A nanobody against a Sutterellaceae thiol:disulfide interchange protein

The starting design is a 124-residue nanobody that rests all three of its CDR loops on a thiol:disulfide interchange protein from Sutterellaceae. Every structure and binding outcome here is a computed prediction, not a measurement.

Target sequence: MISRRVLLGAAGALTLPVSLTANAAPVAGKDYLVVRPAVPVAAKPVIIHDFFAYTCPHCLAFAPMMDEYIKSLPKDGSVKVIPVPVAWNAQYEIFPRTYFALEALGKFDALHMPFWEWVIKEEHDWKDVEGMNADVTKWFTKNGISESDFTGAVKSFSVVAKSRTAFSTWQSYGVDSTPSVGVAGRWLTAPHLTGTRRATIETIKFLVDLAKKA

Starting design: EVQLLESGGGEVQPGGSLRLSCAASGFTFRLYNYSWYRQAPGKQREWVSTIFFFGLTAYAESVKGRFTISRDNAKNTLYLQMSSLRAEDTAVYYCATPGGYARSYKRPEAYAYWGQGTLVTVKP

Co-folded model of the target and the binder:
Amino acid sequence: MISRRVLLGAAGALTLPVSLTANAAPVAGKDYLVVRPAVPVAAKPVIIHDFFAYTCPHCLAFAPMMDEYIKSLPKDGSVKVIPVPVAWNAQYEIFPRTYFALEALGKFDALHMPFWEWVIKEEHDWKDVEGMNADVTKWFTKNGISESDFTGAVKSFSVVAKSRTAFSTWQSYGVDSTPSVGVAGRWLTAPHLTGTRRATIETIKFLVDLAKKA
Amino acid sequence: EVQLLESGGGEVQPGGSLRLSCAASGFTFRLYNYSWYRQAPGKQREWVSTIFFFGLTAYAESVKGRFTISRDNAKNTLYLQMSSLRAEDTAVYYCATPGGYARSYKRPEAYAYWGQGTLVTVKP
């Protein structure tokens, strides 16, 4: 950290932070987990799987930091981020299906974030899955997608297939909570492992570098 | 900083009812999932019920139809309404919340925050 010491120059701040608080490298088994067996993904580009759920408040809170990281990625295509919507079981499958339905309908840019904010920031008292599914559908009809278009997309062959792939992906990585981030089919990290959202981003960067060296 | 405090325990006759409360502080109450657990003397902690922040609920088979989990977001309070109580319901009851959005809501290891417990005794 020579340049930072120079930047702090006149302070004589030997005593303070300057010295070097060089961060220790992320630690396997603490900051990230080794995925066994590895998930089969292409080695190039380096694939990052971003595991989230519309029903996960911590995921909504993490999303801006993840977006900032994605915007900072090299424009050469060497790293690709794939969002993976998670439902722990069939009761919640409307949520990953909604993610893919919004893509299929060309409504993702307009409705993905407002829907996510509605799920998290509004109070809900969904007594059962049927009532939950009905209320989700109603929200979309109030937000510019007819009931028939939304229901048709959610049930379509392509959306069902993508949701099944998402389920297989998070199972193969051994995801046990969200938010979580998979790297190169080989590693899994998360804020609950590293302790903070910021440390998670730094761990992702570290793992991408490891993947590029392979 | 996150604190959970149970109350409402006591002695009750078989077939009776009690309502347990869990006051929460130090965090945004409505954004969390909550569970009740219980531990009878000499036994392991047993999952009783969960309420998800969006309102869905789940119950252990041993309490279905007798216990109702609920919450009041304005009061930051979780409830367990217990009815048709039996001797085997005698236990210390705990409220708990996970530190994240976890897959396994029935395992006590998924829970980062626990109350100190309130004793429920159903007389023989």
């Amino acid at each position: 950290m020579i340049s930072r010491r120079v930047l702090l120059g006149a302070a004589g701040a030997l005593t303070l932070p300057v010295s070097l608080t060089a961060n220790a490298a992320p630690v396997a088994g603490k900051d990230y987990l080794v995925v066994r067996p590895a998930v089969p993904v292409a080695a190039k580009p380096v694939i990052i799987h971003d595991f989230f759920a519309y029903t996960c408040p911590h995921c909504l809170a993490f999303a801006p930091m993840m977006d900032e990281y994605i915007k900072s990625l090299p424009k050469d295509g060497s790293v690709k981020v794939i969002p993976v919507p998670v439902a722990w079981n069939a009761q919640y499958e409307i949520f990953p299906r909604t993610y893919f339905a919004l893509e299929a309908l060309g409504k993702f840019d307009a409705l993905h974030m407002p829907f996510w904010e509605w799920v998290i920031k509004e109070e809900h008292d969904w007594k059962d899955v049927e009532g939950m599914n009905a209320d989700v559908t109603k929200w979309f009809t109030k937000n510019g997608i007819s009931e028939s278009d939304f229901t048709g997309a959610v049930k379509s062959f392509s959306v069902v297939a993508k949701s099944r792939t998402a389920f297989s992906t998070w199972q193969s990585y051994g995801v046990d909570s969200t938010p979580s981030v998979g790297v190169a089919g080989r590693w899994l990290t998360a804020p609950h492992l590293t302790g903070t959202r910021r440390a998670t981003i730094e761990t992702i960067k570290f793992l991408v570098d490891l993947a590029k060296k392979a | 900083e996150v604190q959970l405090l149970e109350s409402g325990g006591g002695e009750v006759q078989p077939g009776g009812s009690l309502r347990l409360s869990c006051a929460a502080s130090g965090f945004t109450f409505r954004l969390y999932n909550y569970s009740w657990y219980r531990q009878a003397p000499g036994k392991q902690r047993e999952w009783v019920s969960t309420i998800f922040f969006f309102g869905l609920t789940a119950y252990a088979e041993s309490v279905k139809g007798r216990f109702t989990i609920s919450r009041d977001n304005a009061k930051n309070t979780l409830y367990l309404q217990m009815s048709s109580l039996r001797a085997e319901d005698t236990a210390v009851y705990y409220c708990a919340t996970p530190g994240g959005y976890a897959r396994s809501y029935k395992r006590p290891e998924a829970y980062a925050y626990w109350g100190q417990g309130t004793l429920v005794t159903v007389k023989p």

In CDR1, R30 hydrogen-bonds to the backbone of target I120 and K121, and L31 touches target P57. In CDR2, F53, F54 and L56 cover a largely hydrophobic target surface that includes T55, Y92, I120 and W126. In CDR3, Y101 lies against target A53, T55, C56 and W88, while R103 meets target W88, W170 and D176.

Trial 1 combines R30S and Y101N, and the pair is predicted to be strongly detrimental to binding. Both edits shorten side chains that pack and hydrogen-bond at the interface, and no reliable pose emerges. Their effects cannot be separated, and the start remains the working design.

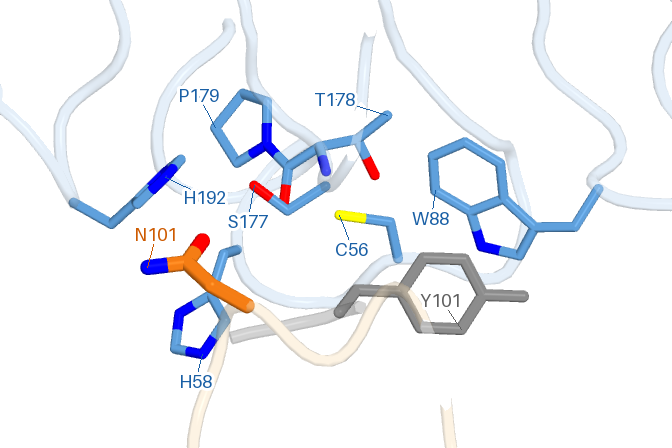
Y101N laid onto the earlier pose, with the old side chain gray, the new one orange and target residues, including C56, W88 and T178, blue. Dashes in these pictures mark polar contacts in a single prediction; some don't hold up in repeat predictions, and the text doesn't count them.

Trial 2, A102G in CDR3, gives what is expected to be a far better binder. Alanine only grazes target W88, D176 and S177, whereas the glycine backbone hydrogen-bonds to target T178. Binder G100 also gains a backbone bond to target H58. Removing the methyl group probably lets the loop settle more closely. A102G enters the working design.

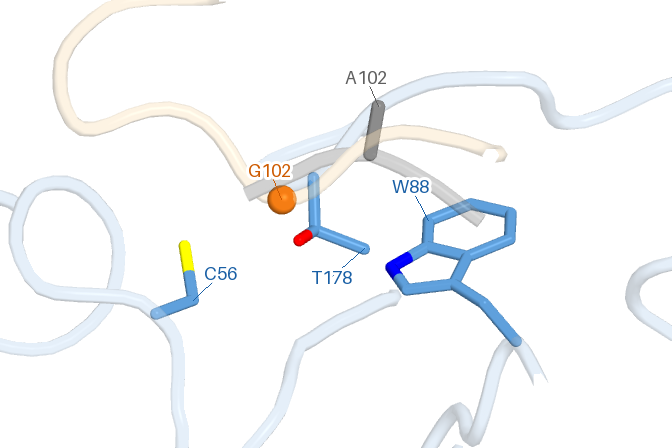
A102G near target C56, W88 and T178, with the old binder laid onto the new pose.

In trial 3, after R30N and F53L, predicted binding deteriorates sharply. In the working design, R30 bonds to the backbone of target K121, and F53 covers target T55, V119 and I120. The shorter replacements may not reach these partners, but there is no dependable pose to check.

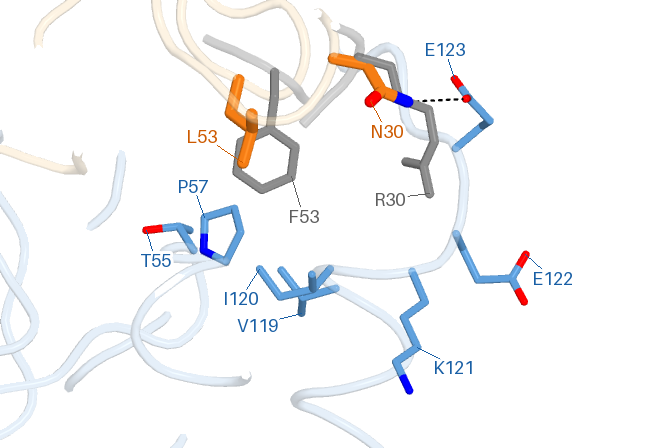
R30N and F53L with target T55, V119, I120 and K121.

Once S104F is made in trial 4, the modelled interaction is badly undermined. This CDR3 position moves its contact from target W88 to D176, setting a nonpolar ring beside an acidic residue. Binder G100 and Y101 also lose contact with target H58, suggesting that the loop shifts.

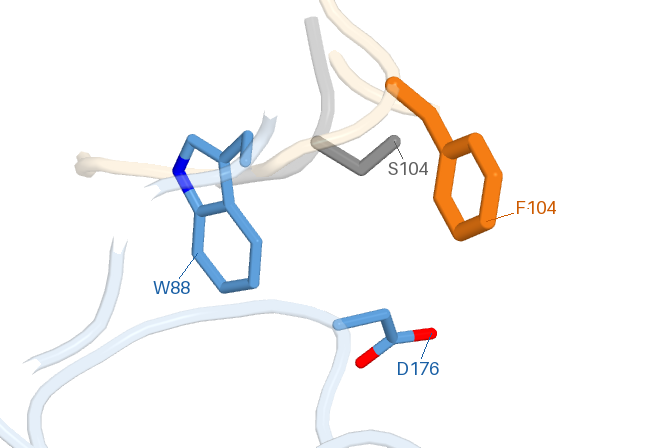
S104F with target W88 and D176.

With G102R in trial 5, the modelled complex seems more loosely bound. The glycine's bonds to target T178 disappear, and arginine only brushes the surface. Both alanine and arginine fare worse than glycine, so this position probably contributes through its backbone.

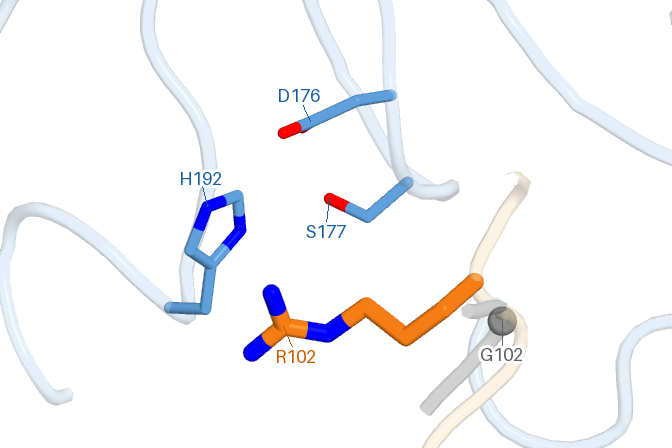
G102R near target D176, S177 and H192, with the old binder laid onto the new pose.

In trial 6, predicted affinity following G100K turns out much lower. This CDR3 glycine pairs its backbone with that of target H58, and the lysine variant cannot be placed with confidence. A long side chain may be incompatible with so close an approach.

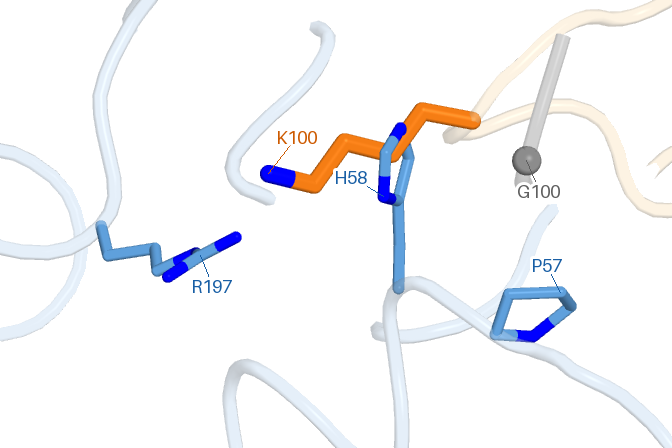
G100K laid onto the earlier pose, near target P57, H58 and R197.

Trial 7, F54L, is strongly detrimental to computed binding. Leucine keeps the contacts with target T55, H124 and W126 and adds V119, so the local contacts do not explain the loss. The broad aromatic ring may fill the site better, although CDR3 contacts also change.

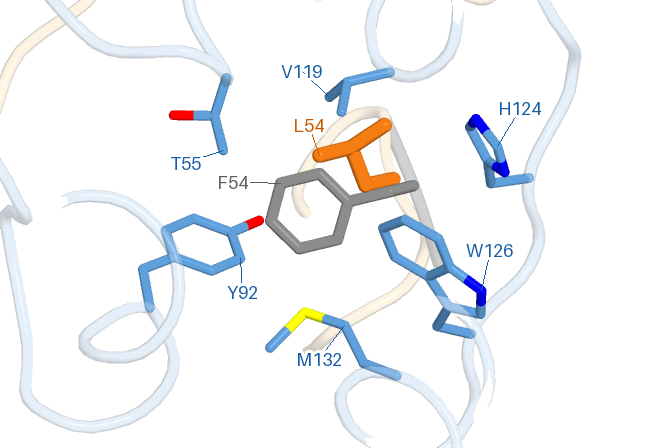
F54L with target T55, V119, H124 and W126.

Trial 8, F53M, yields a far worse predicted binder. Phenylalanine spans target T55, V119 and I120, while methionine rests only on target P57. Hydrophobicity alone appears insufficient here, perhaps because a flexible chain cannot reproduce a flat ring's fit.

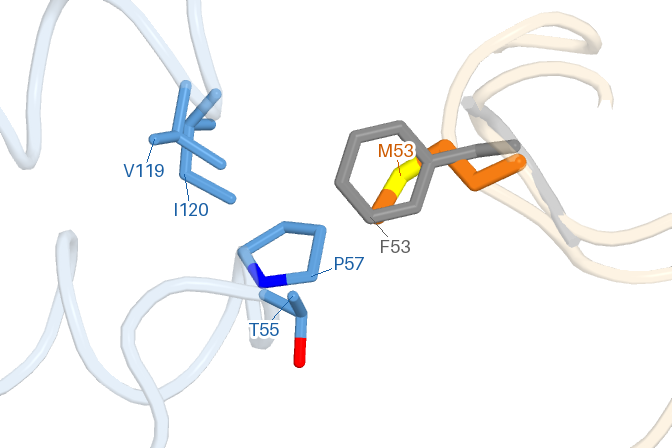
F53M with target T55, P57, V119 and I120.

After R103A in trial 9, modelled binding deteriorates. Arginine bonds to the backbone of target D176 and lies against target S177. Alanine makes a backbone bond to D176 and touches target W88, but gives up S177. The lost reach and positive charge may matter beside an aspartate.

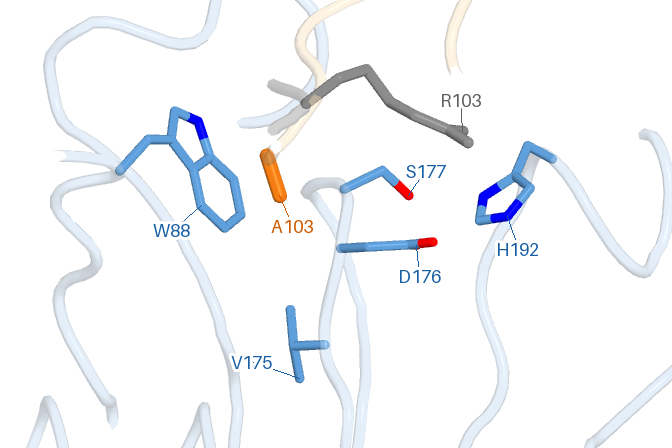
R103A with target W88, D176 and S177.

Once R30Y is made in trial 10, the predicted interaction is greatly weakened. Tyrosine still bonds to the backbone of target K121 and adds contact with target E123, so the contacts offer no clear cause. Arginine's charge may better suit a stretch containing target E122 and E123.

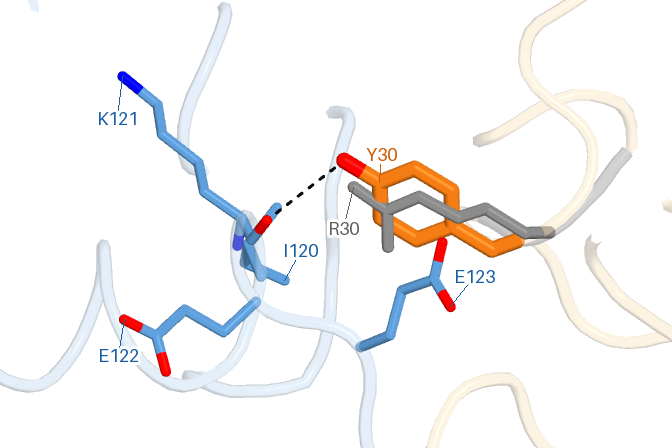
R30Y with target I120, K121, E122 and E123.

With G55Y in trial 11, the complex is predicted to be much more loosely bound. This CDR2 glycine skims target H124, D125 and W126, and the variant has no trustworthy pose. Tyrosine may crowd the surface or distort the turn between binder F54 and L56, which both bond to the backbone of target W126.

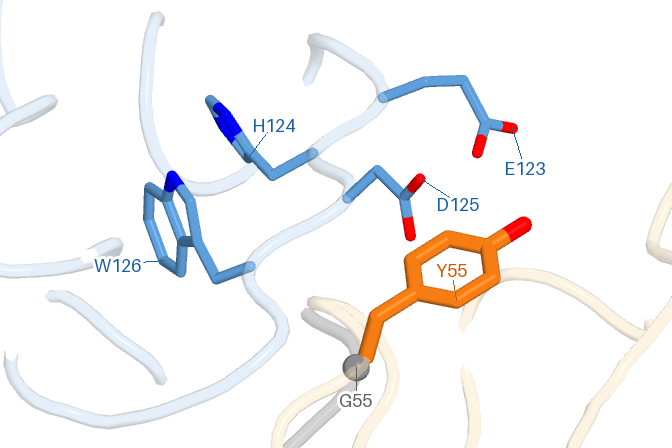
G55Y with target H124, D125 and W126.

In trial 12, computed affinity following G100H turns out far lower. Histidine finds target S177 and H192 but forfeits the glycine's backbone bond to target H58. Together with G100K, this suggests that the loop accommodates bulk poorly here.

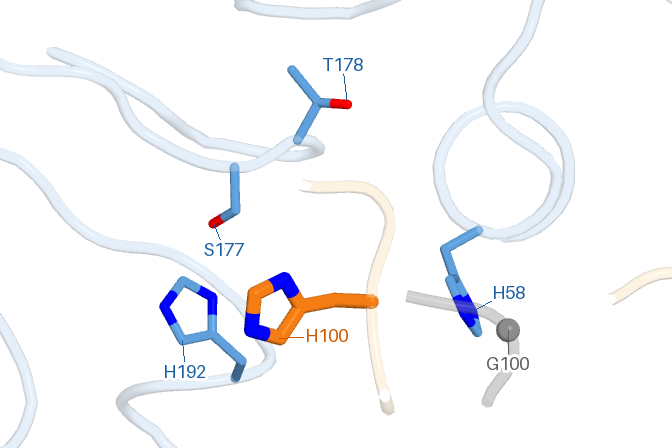
G100H near target H58, S177 and H192, with the old binder laid onto the new pose.

Trial 13 combines A58E and S104F, and the pair is predicted to benefit binding. In CDR2, alanine has no stable partner, whereas glutamate reaches far enough to hydrogen-bond to target Q91 and Y92. Binder position 104 again trades target W88 for D176. Since S104F alone fares badly on the same background, the gain probably comes from A58E. Both edits join the working design.

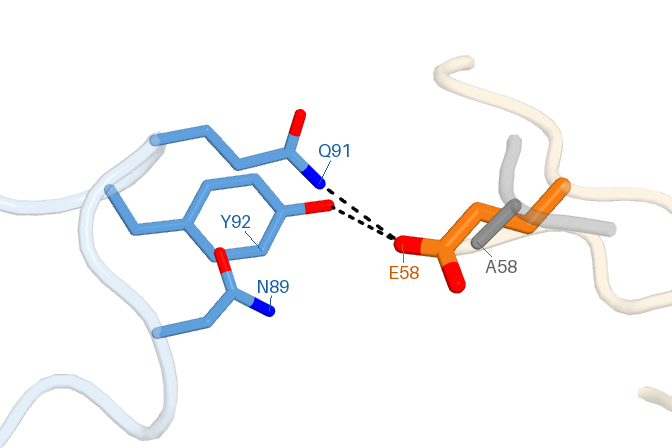
A58E with target N89, Q91 and Y92.

Trial 14, Y111M in CDR3, gives a better predicted binder. Neither side chain touches the target consistently. Binder L31 regains contact with target P57, but any connection is indirect and the cause remains unclear. Y111M is carried forward.

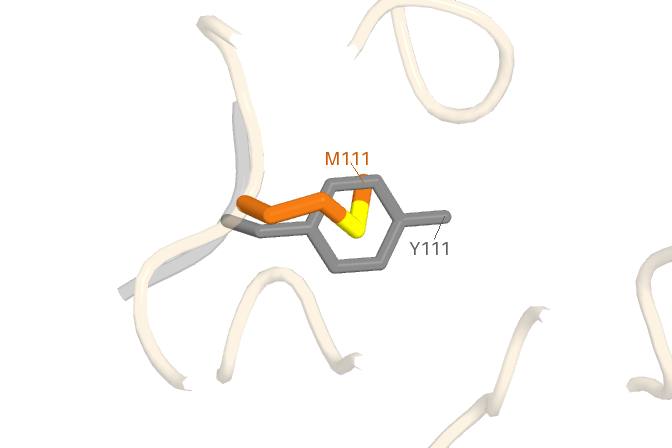
Y111M, with no target residue close enough to be drawn.

After L56Y in trial 15, predicted binding declines. Tyrosine gains a hydrogen bond to target Q91 but loses leucine's packing against target Y92, W126 and M132. The new polar contact apparently does not repay the lost hydrophobic fit.

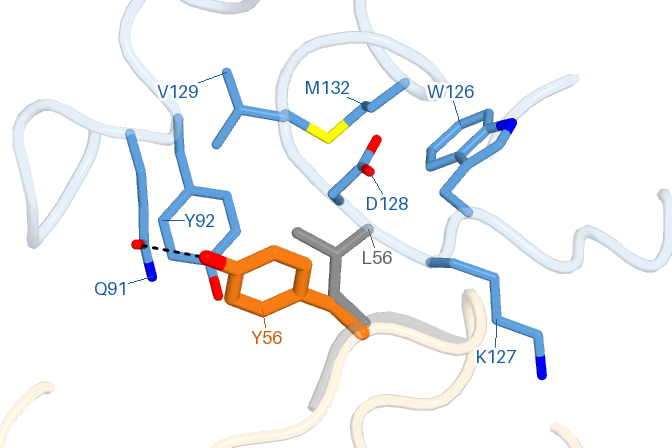
L56Y with target Q91, Y92, W126 and M132.

Once F54L and R103S are made in trial 16, the modelled interaction is severely undermined. Leucine exchanges target Y92 for V119 and H124. Serine hardly reaches the target, whereas R103 in the working design lies against target W88 and W170 and forms a salt bridge with D176. Trials 7 and 9 suggest that both edits may contribute.

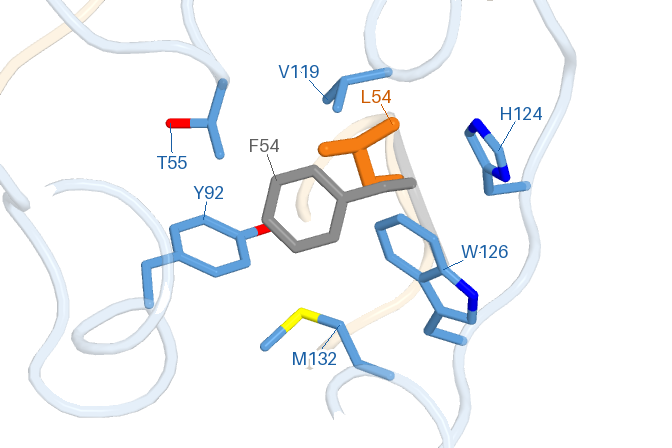
F54L with target T55, Y92, V119 and W126.

With L56G in trial 17, the modelled complex seems far more loosely bound. The backbone bond to target W126 survives, but all packing against target Y92, W126, D128, V129 and M132 is gone. This argues that the leucine side chain itself is important.

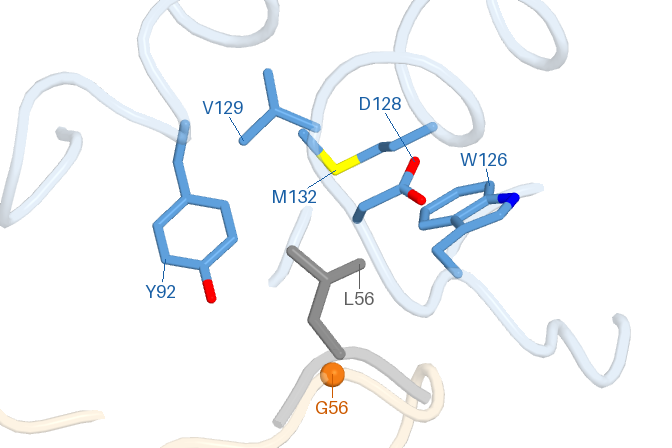
L56G with target Y92, W126, D128, V129 and M132.

In trial 18, predicted affinity following F104K turns out essentially unchanged. Lysine keeps the contact with target D176 and adds a salt bridge, whose benefit may be offset by the cost of stripping water from the charges. The working design keeps F104.

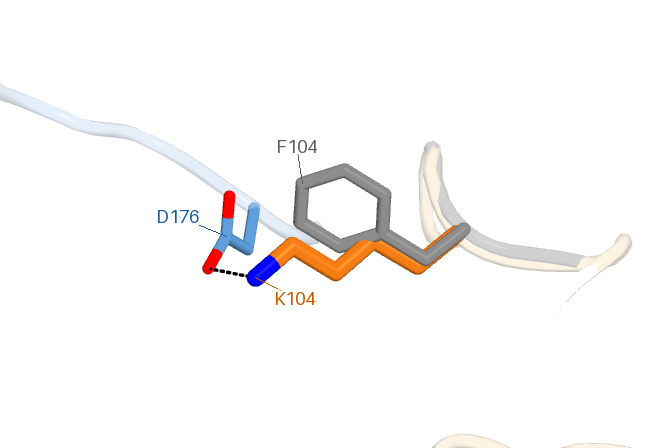
F104K with target D176.

The best design in the series is that of trial 14, carrying A58E, A102G, S104F and Y111M. It is predicted to bind far better than the start, and its interface is modelled with confidence.

Final design: EVQLLESGGGEVQPGGSLRLSCAASGFTFRLYNYSWYRQAPGKQREWVSTIFFFGLTEYAESVKGRFTISRDNAKNTLYLQMSSLRAEDTAVYYCATPGGYGRFYKRPEAMAYWGQGTLVTVKP

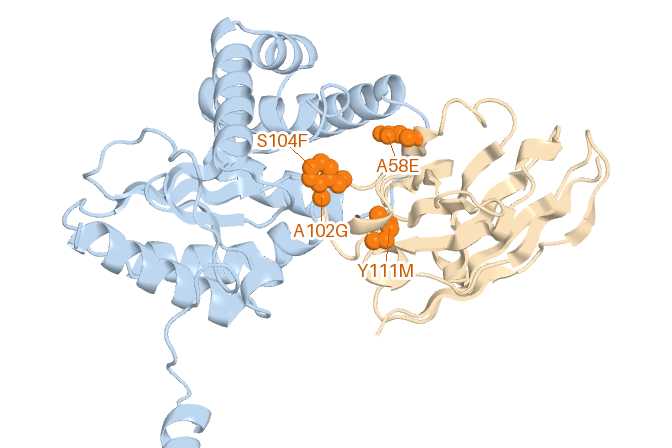
The final complex, with the target pale blue, the binder pale orange and the side chains that differ from the start as orange spheres.

For this target, the predictions favor a hydrophobic CDR2, with phenylalanines at binder positions 53 and 54 and leucine at 56 covering the target surface around T55, Y92, I120, W126 and M132. Glutamate at binder position 58 adds hydrogen bonds to target Q91 and Y92. Arginine is favored at binder position 30, against the backbone of target I120 and K121, and at 103, beside target D176. Binder Y101 packs broadly near target C56 and W88, although no trial changes it alone.

The predictions also favor glycine at binder positions 55, 100 and 102, where the loops run close to the target. With binder E58 present, position 104 accepts phenylalanine or lysine, and methionine is preferred to tyrosine at 111 for no evident reason. The edits to avoid are those that put bulk on these glycines, replace the arginines, swap the CDR2 phenylalanines for aliphatic chains, or exchange binder L56 for something much smaller or larger.